The target was an SRPBCC domain-containing protein from Kribbella.

Target sequence: MFTLTQVIEAPPSEVARAFTEPEAFAAWFVAEGFGTPSDRVSVDARPGGLISAVFVGPDGAEVPFSVRFGEIDLPRSVVLHVDDPEVVTVRLDEVDGRTHLEYESTGAPADHESTLRAGVAAMLRRMAAYFAYPG

Starting nanobody, numbered sequentially along the chain: EVQLVESGGRLVRTGGSLRLSCAASGLTYSNYTMSWFRQAPGKEREVVADIYWSSGSTWHADFVKGRFTISRDNAKNTVYLQMNSLKPEDTAVYYCARNYILSPGYYSHWGQGTQVTVSS

This is the structural model for those sequences.
């Protein structure tokens, strides 16, 4: 179990798009060394619905994946089933027009937790960058 | 606790068919990726096929395309590998494994393996 926090320079209503819109999802949800092509993301934003996507590596290797929604209470919170039995709870709190995001993961493999924690921290920094410069 | 158990490996003749099973337990949300690997004596493990459980999308290595098919039974939390047109070079221990999606190439759980032997 681990928890990470990230300040994002946008209100929770904007940050919530990171979980429901293909382009916003693709901007942050990437494995290290891979990209997530936004035109191959589909989102069924309802409890039990799927986010379906693919990680593409620098040599063209492809890793299809899905993430399943649990409870959705956006823009306040969302539950994601990333890789059973791992459960992620994301909470978005508004502070002075910004989002204080909390990412809580339970059930990830214990011997991989520090590597996973570092990768998720990098993902959250990507999310923050995406929303910091709205067009 | 997640556990993977392979079964179905046995001795078969060249040109024969065999179906392997991988029963998974300790999974609740059916949101995971399963792979079949094989390892022949003195060789490194090599990936044979993948199935992405929630979507049902599959991938097969070129050396088994047209001969092997990965599939699933959601009700039994079981992944299968149907092996047709078996060759002596398919002789190996076959393992099922779970891929961890945020770390491609990291397999969090492995079965004990099931031996397939193909005689000439």
């Amino acid at each position: 179990m681990f928890t990470l926090t990230q300040v994002i320079e946008a209100p929770p209503s904007e940050v919530a798009r990171a979980f429901t819109e293909p382009e916003a999802f693709a901007a942050w949800f990437v494995a290290e060394g891979f990209g997530t092509p936004s035109d191959r993301v589909s989102v069924d934003a309802r409890p039990g619905g799927l986010i379906s996507a693919v990680f593409v590596g620098p040599d063209g290797a492809e890793v299809p994946f899905s993430v399943r929604f649990g409870e959705i209470d956006l823009p306040r919170s969302v539950v994601l089933h990333v890789d059973d039995p791992e459960v992620v709870t994301v909470r978005l709190d508004e502070v002075d027009g910004r989002t204080h995001l909390e990412y809580e993961s339970t059930g990830a493999p214990a011997d991989h937790e520090s590597t996973l924690r570092a990768g998720v921290a990098a993902m959250l920094r990507r999310m923050a960058a995406y929303f910091a410069y709205p067009g | 606790e997640v556990q993977l158990v392979e079964s179905g490996g046995r001795l078969v003749r060249t040109g024969g068919s065999l179906r392997l099973s991988c029963a998974a337990s300790g999974l609740t949300y059916s949101n995971y990726t399963m792979s079949w690997f094989r390892q022949a004596p003195g060789k490194e493990r090599e990936v044979v096929a993948d199935i992405y459980w929630s979507s049902g999308s599959t991938w097969h290595a070129d050396f088994v395309k047209g001969r092997f098919t990965i599939s699933r039974d959601n009700a039994k939390n079981t992944v299968y590998l149907q092996m047709n047109s078996l060759k002596p070079e398919d002789t190996a221990v076959y393992y099922c494994a779970r891929n961890y999606i945020l770390s491609p190439g990291y397999y969090s759980h492995w079965g004990q393996g099931t031996q397939v032997t193909v005689s000439s």

All structures and changes in binding were predicted computationally, and none was measured in the lab.

Y106K was predicted to be damaging relative to the starting nanobody, which remained the reference. In CDR3, Y106 had hydrogen-bonded to target D111 and rested against target H112. The lysine mutant could not be placed reliably, perhaps because those contacts had helped hold the loop.

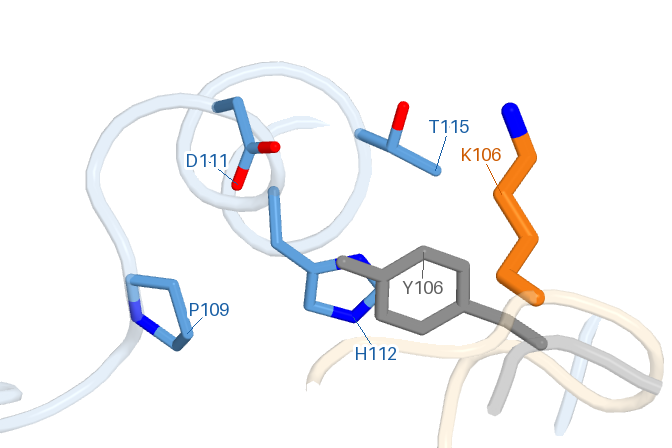
Y106K near target D111, H112 and T115, with the old side chain gray, the new one orange and target residues blue. Throughout, dashed lines are the polar contacts of just the one model drawn; the discussion ignores those that don't recur across predictions.

N99L was predicted to be tolerated, with no clear gain, and was not kept. Asparagine and leucine at this CDR3 position both only grazed target V63 and D83, although binder S108 gained packing against target P109.

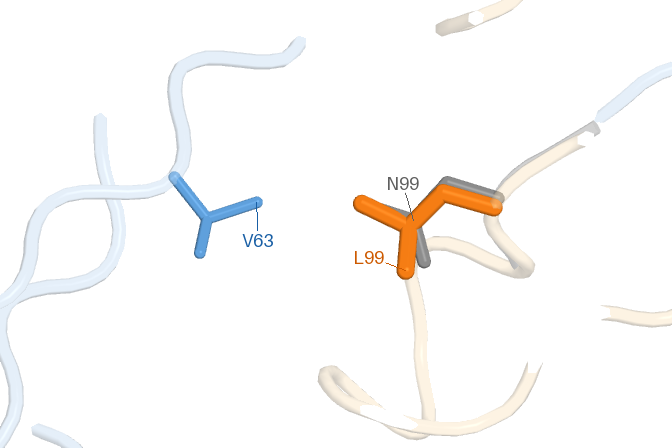
N99L beside target V63.

With N99L, Y106K and S108G together in CDR3, the modelled interface improved greatly, and this mutant became the reference. In a shifted pose, K106 formed a salt bridge with target E32 and lay against target T115. L99 remained marginal, and G108 gave up serine's light contact with target P109. In CDR1, T28 and Y29 lost backbone hydrogen bonds to target D84 while N31 gained one. Glycine's flexibility may have let the lysine reach an acidic partner, but S108G was not tested alone.

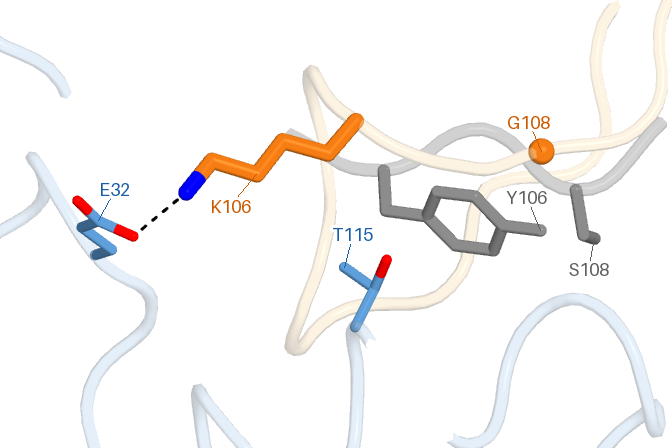
Y106K and S108G with target E32 and T115, the old binder overlaid on the new pose.

The combination of W59Y, L99N and S103Y was expected to hurt badly. W59 in CDR2 had covered target A61 and E62, and S103 in CDR3 had hydrogen-bonded to target H112. No dependable pose emerged. A smaller ring at 59 or crowding at 103 could have been responsible, as could the reversion at 99.

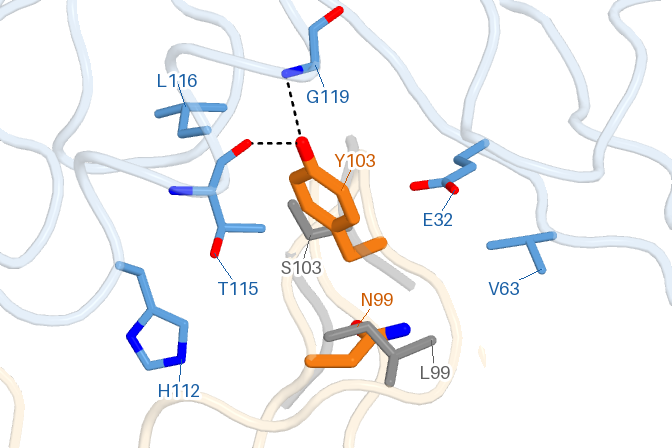
S103Y and L99N with target V63, H112, T115 and L116.

The modelled interface deteriorated with N31S, S57T and L102I. In CDR1, the shorter S31 still engaged target D84 but lost asparagine's hydrogen bonds to the backbone of target H81 and V82. In CDR3, I102 stayed among target F29, L116 and M123, trading F55 for G119 and V120. Added packing of CDR2 T57 against target P64 apparently did not compensate.

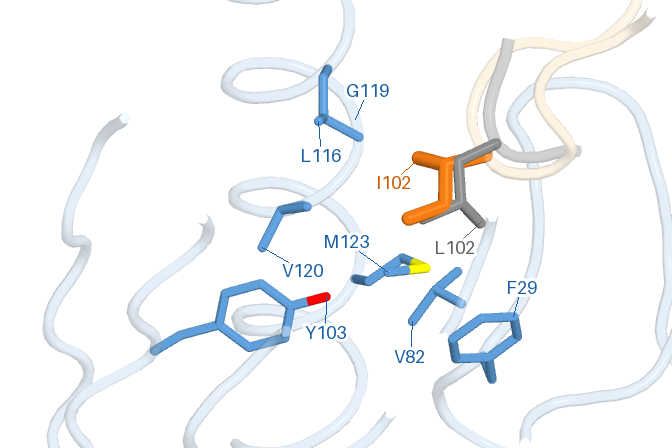
L102I among target F29, L116, G119, V120 and M123.

R98L, L102S and Y107F, all in CDR3, were predicted to be severely damaging, and the mutant's placement was uncertain. R98 had formed a salt bridge with target D83, L102 had occupied a hydrophobic patch, and Y107 had hydrogen-bonded to target D111. Losing the charge, the nonpolar bulk or the hydroxyl could each have contributed.

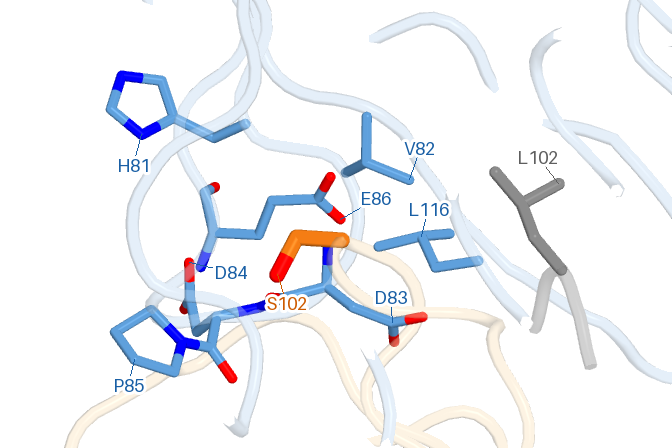
L102S overlaid on the reference pose, near target V82, D83 and L116.

S57T, L99R and Y107F made the modelled interface deteriorate sharply. T57 met target P64, but R99 only brushed target D83 and formed no salt bridge. F107 lost tyrosine's hold on target P109, D111 and H112, suggesting that the hydroxyl had anchored the ring. Binder Y100 and I101 also lost packing, so the arginine may have disturbed its neighbours.

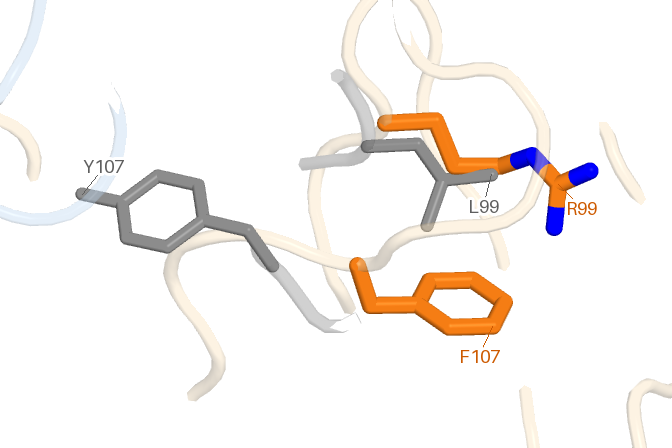
Y107F and L99R, with the old binder overlaid on the new pose.

R98Y alone was predicted to be highly damaging. Arginine's salt bridge to target D83 and hydrogen bond to the target D84 backbone disappeared, and the nanobody adopted a different pose, with Y98 against target H112. A neutral ring seemed a poor substitute beside this acidic stretch.

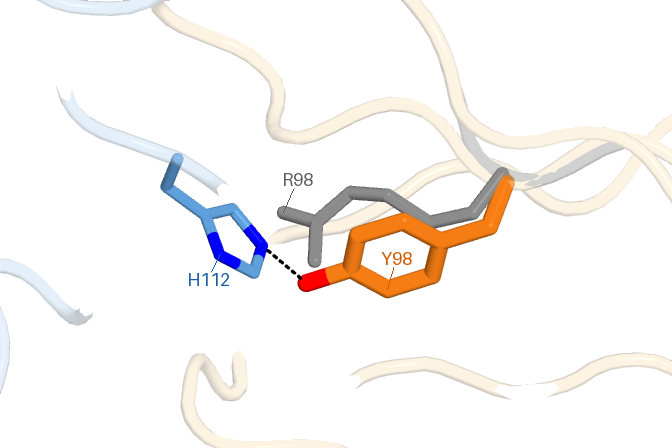
R98Y and target H112, with the old binder superposed on the new pose.

Y100R was expected to hurt greatly. The CDR3 tyrosine had lain against target D83, P109 and H112, whereas the mutant found no convincing pose. This site probably suited a broad ring better than a flexible cation, despite the nearby aspartate.

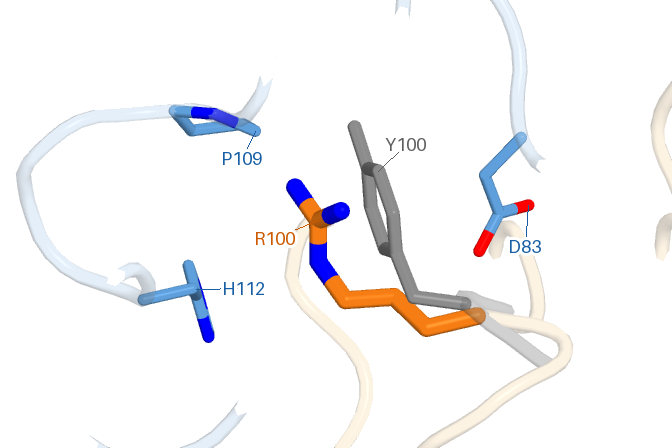
Y100R with target D83, P109 and H112.

With R98K, P104L and Y107N, the modelled interface deteriorated markedly. K98 kept the hydrogen bond to the target D84 backbone but lost the salt bridge to target D83, and N107 retained only a faint contact with target H112. These CDR3 losses apparently outweighed the new reach of L104 to target F55 and V63.

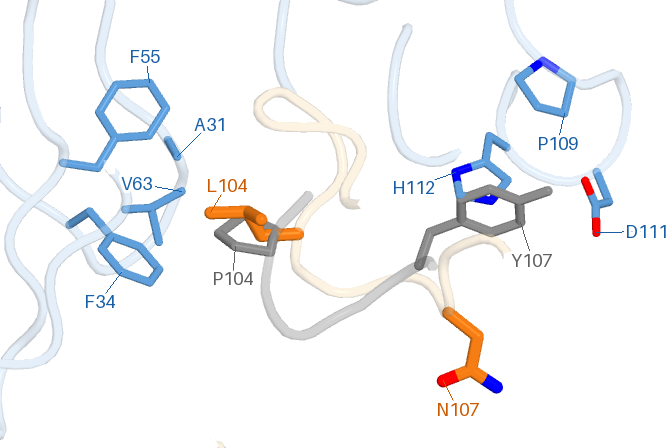
P104L and Y107N with target F34, F55, V63, D111 and H112.

N31K, G105V and Y107F were predicted to be very damaging and gave no trustworthy pose. N31 had hydrogen-bonded to the target backbone at H81, V82 and D84, an arrangement a long lysine might not reproduce. G105 had made no stable contact, but valine could have constrained CDR3, while F107 lacked a hydroxyl for target D111.

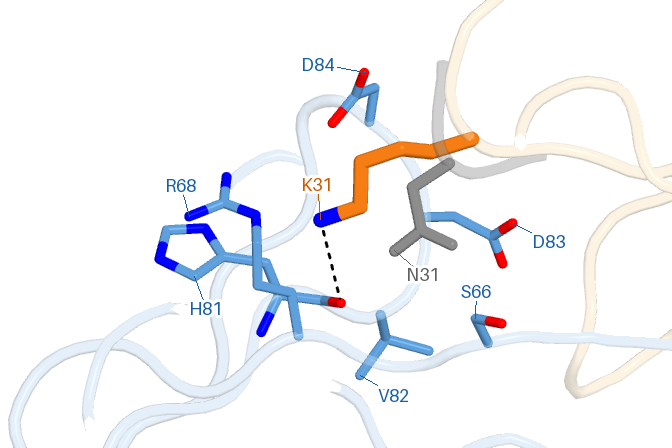
N31K near target S66, R68, H81, V82 and D84.

A mutant carrying N31H, T33I and G56D was also expected to hurt binding severely, and its pose was unresolved. Besides replacing N31, it removed the hydroxyl of CDR1 T33, a residue that had touched target V63 and hydrogen-bonded to the target P64 backbone. G56 in CDR2 had no steady partner, so the contacts did not explain its part.

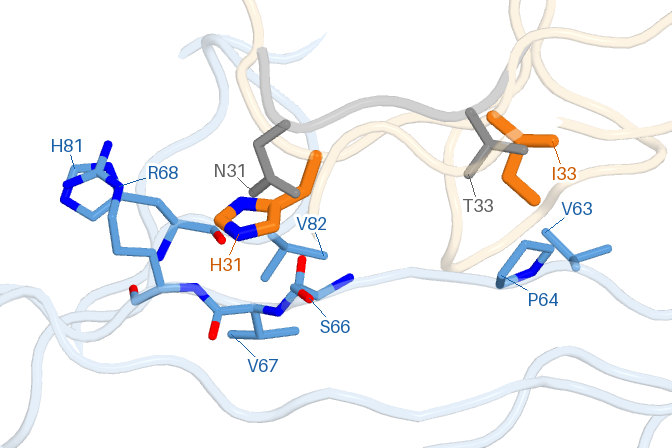
N31H and T33I overlaid on the reference pose, with target V63, P64, H81 and V82.

Y32E, Y52K and R98H were predicted to be strongly damaging, leaving no reliable placement. Y52 in CDR2 had lain along the target strand from P64 to S66 and hydrogen-bonded to its backbone. Replacing R98 while adding a CDR1 glutamate may also have turned attraction to target D83 into repulsion.

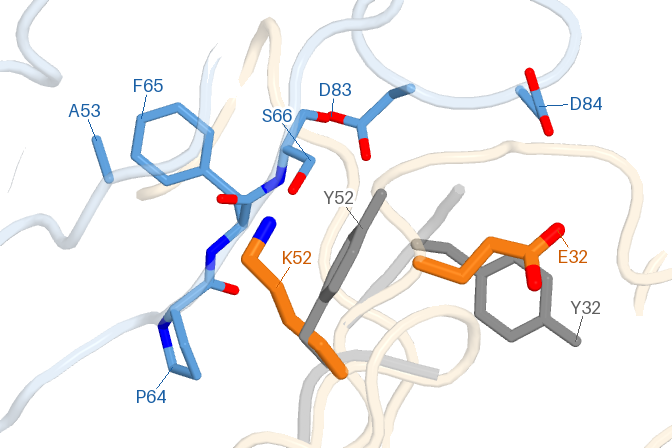
Y52K and Y32E overlaid on the reference pose, with target P64, F65, S66, D83 and D84.

The modelled interface deteriorated greatly with L102F alone. Phenylalanine still met target F29, L116 and M123, and exchanged F55 for V82. However, binder S103 lost target H112 and binder Y100 lost target D83, suggesting that the larger ring fitted only by displacing the surrounding loop.

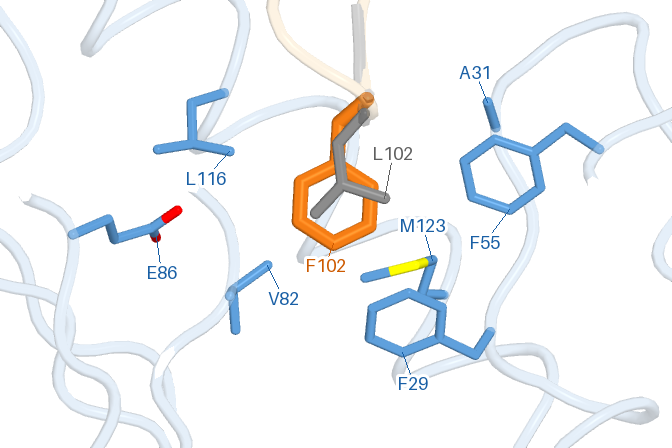
L102F among target F29, F55, V82, L116 and M123.

D50K, Y52L and K106Y were predicted to be tolerated, and the reference was unchanged. In CDR2, K50 gained a hydrogen bond to the target E62 backbone, while L52 preserved tyrosine's strand packing without its hydrogen bond. Y106 swapped the salt bridge with target E32 for contacts with target P109, D111 and H112, and binder R98 lost its own salt bridge. Gains and losses appeared to balance.

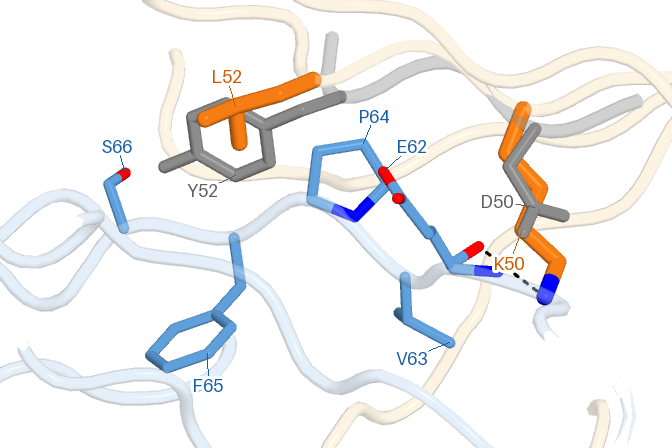
Y52L and D50K along target E62 to S66.

S57T, K106Y and G108S together were expected to hurt substantially. Y106 returned from target E32 to target D111 and H112, while neither T57 nor S108 made a lasting contact. Binder I101 and L102 both lost target F55, so the reversions may have changed how CDR3 sat in the hydrophobic patch.

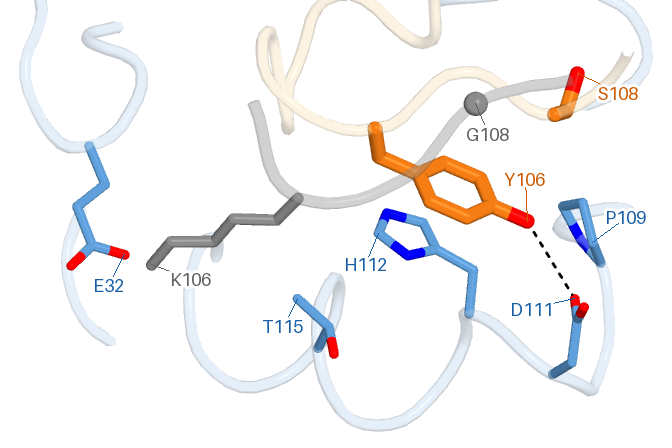
K106Y and G108S with target E32, P109, D111, H112 and T115.

P104L on its own was predicted to be advantageous, and this mutant became the reference. Leucine kept proline's contacts with target A31 and F34 and extended to target F55 and V63, probably covering more nonpolar surface. This suggested that its earlier companions, R98K and Y107N, had masked a useful mutation.

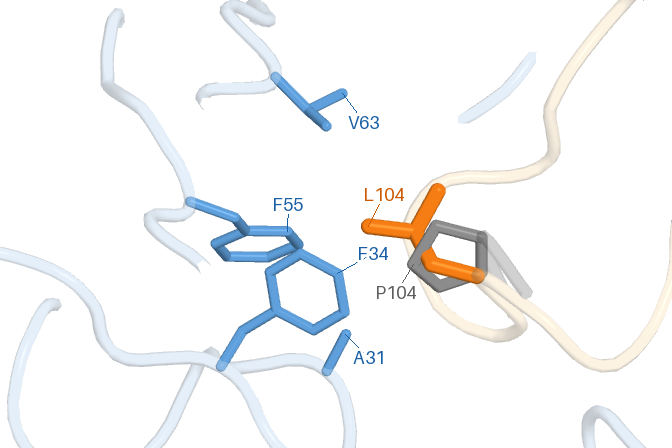
P104L with target A31, F34, F55 and V63.

Against this new reference, Y32D was predicted to be damaging. The CDR1 tyrosine had only skimmed target D83, but aspartate put a negative charge close to target D84. Repulsion was the likely cause, and binder Y29 also lost its packing against target D84 and P85, although binder T28 gained contact with that aspartate.

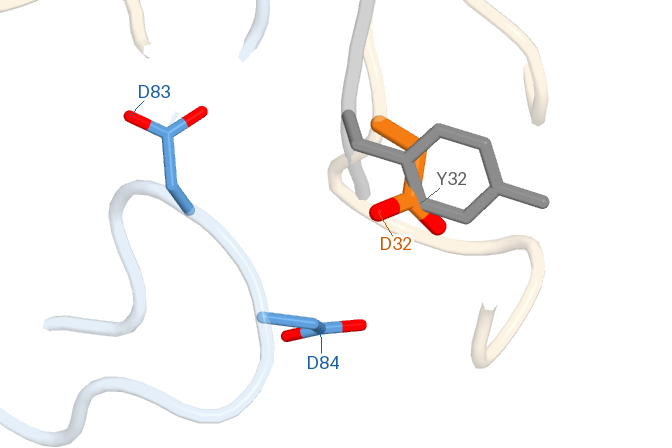
Y32D beside target D83 and D84.

The best design carried N99L, P104L, Y106K and S108G, and its confidently modelled interface was greatly improved over the start.

Final sequence: EVQLVESGGRLVRTGGSLRLSCAASGLTYSNYTMSWFRQAPGKEREVVADIYWSSGSTWHADFVKGRFTISRDNAKNTVYLQMNSLKPEDTAVYYCARLYILSLGKYGHWGQGTQVTVSS

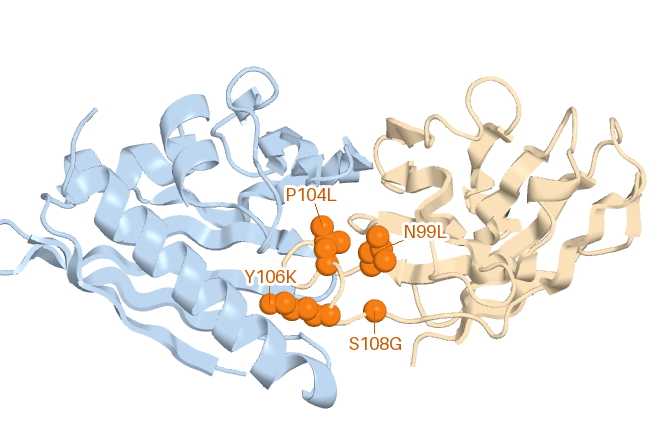
The final complex, with the target pale blue, the binder pale orange and the mutated side chains as orange spheres.

Overall, the predictions favored a hydrophobic CDR3 tip, with I101, L102 and L104 covering the target surface formed by F29, F34, F55, L116 and M123. Shape seemed to matter, since leucine did better than proline at 104 and far better than phenylalanine at 102. Around that tip, they favored R98 against target D83, Y100 and a small polar S103 against target H112, and Y107 hydrogen-bonded to target D111. K106, paired with target E32, was favored together with L99 and G108, but not alone.

Outside CDR3, the preferred models placed N31 against target D84, and T33, Y52 and W59 along the target strand from A61 to S66. These positions, like 103 and 107, were changed only in combinations, so their individual needs were less certain, and leucine at 52 was tolerated in one mutant. The predictions argued against an acidic residue at binder position 32, aromatic bulk at 102, arginine at 100, and giving up R98 or the Y107 hydroxyl.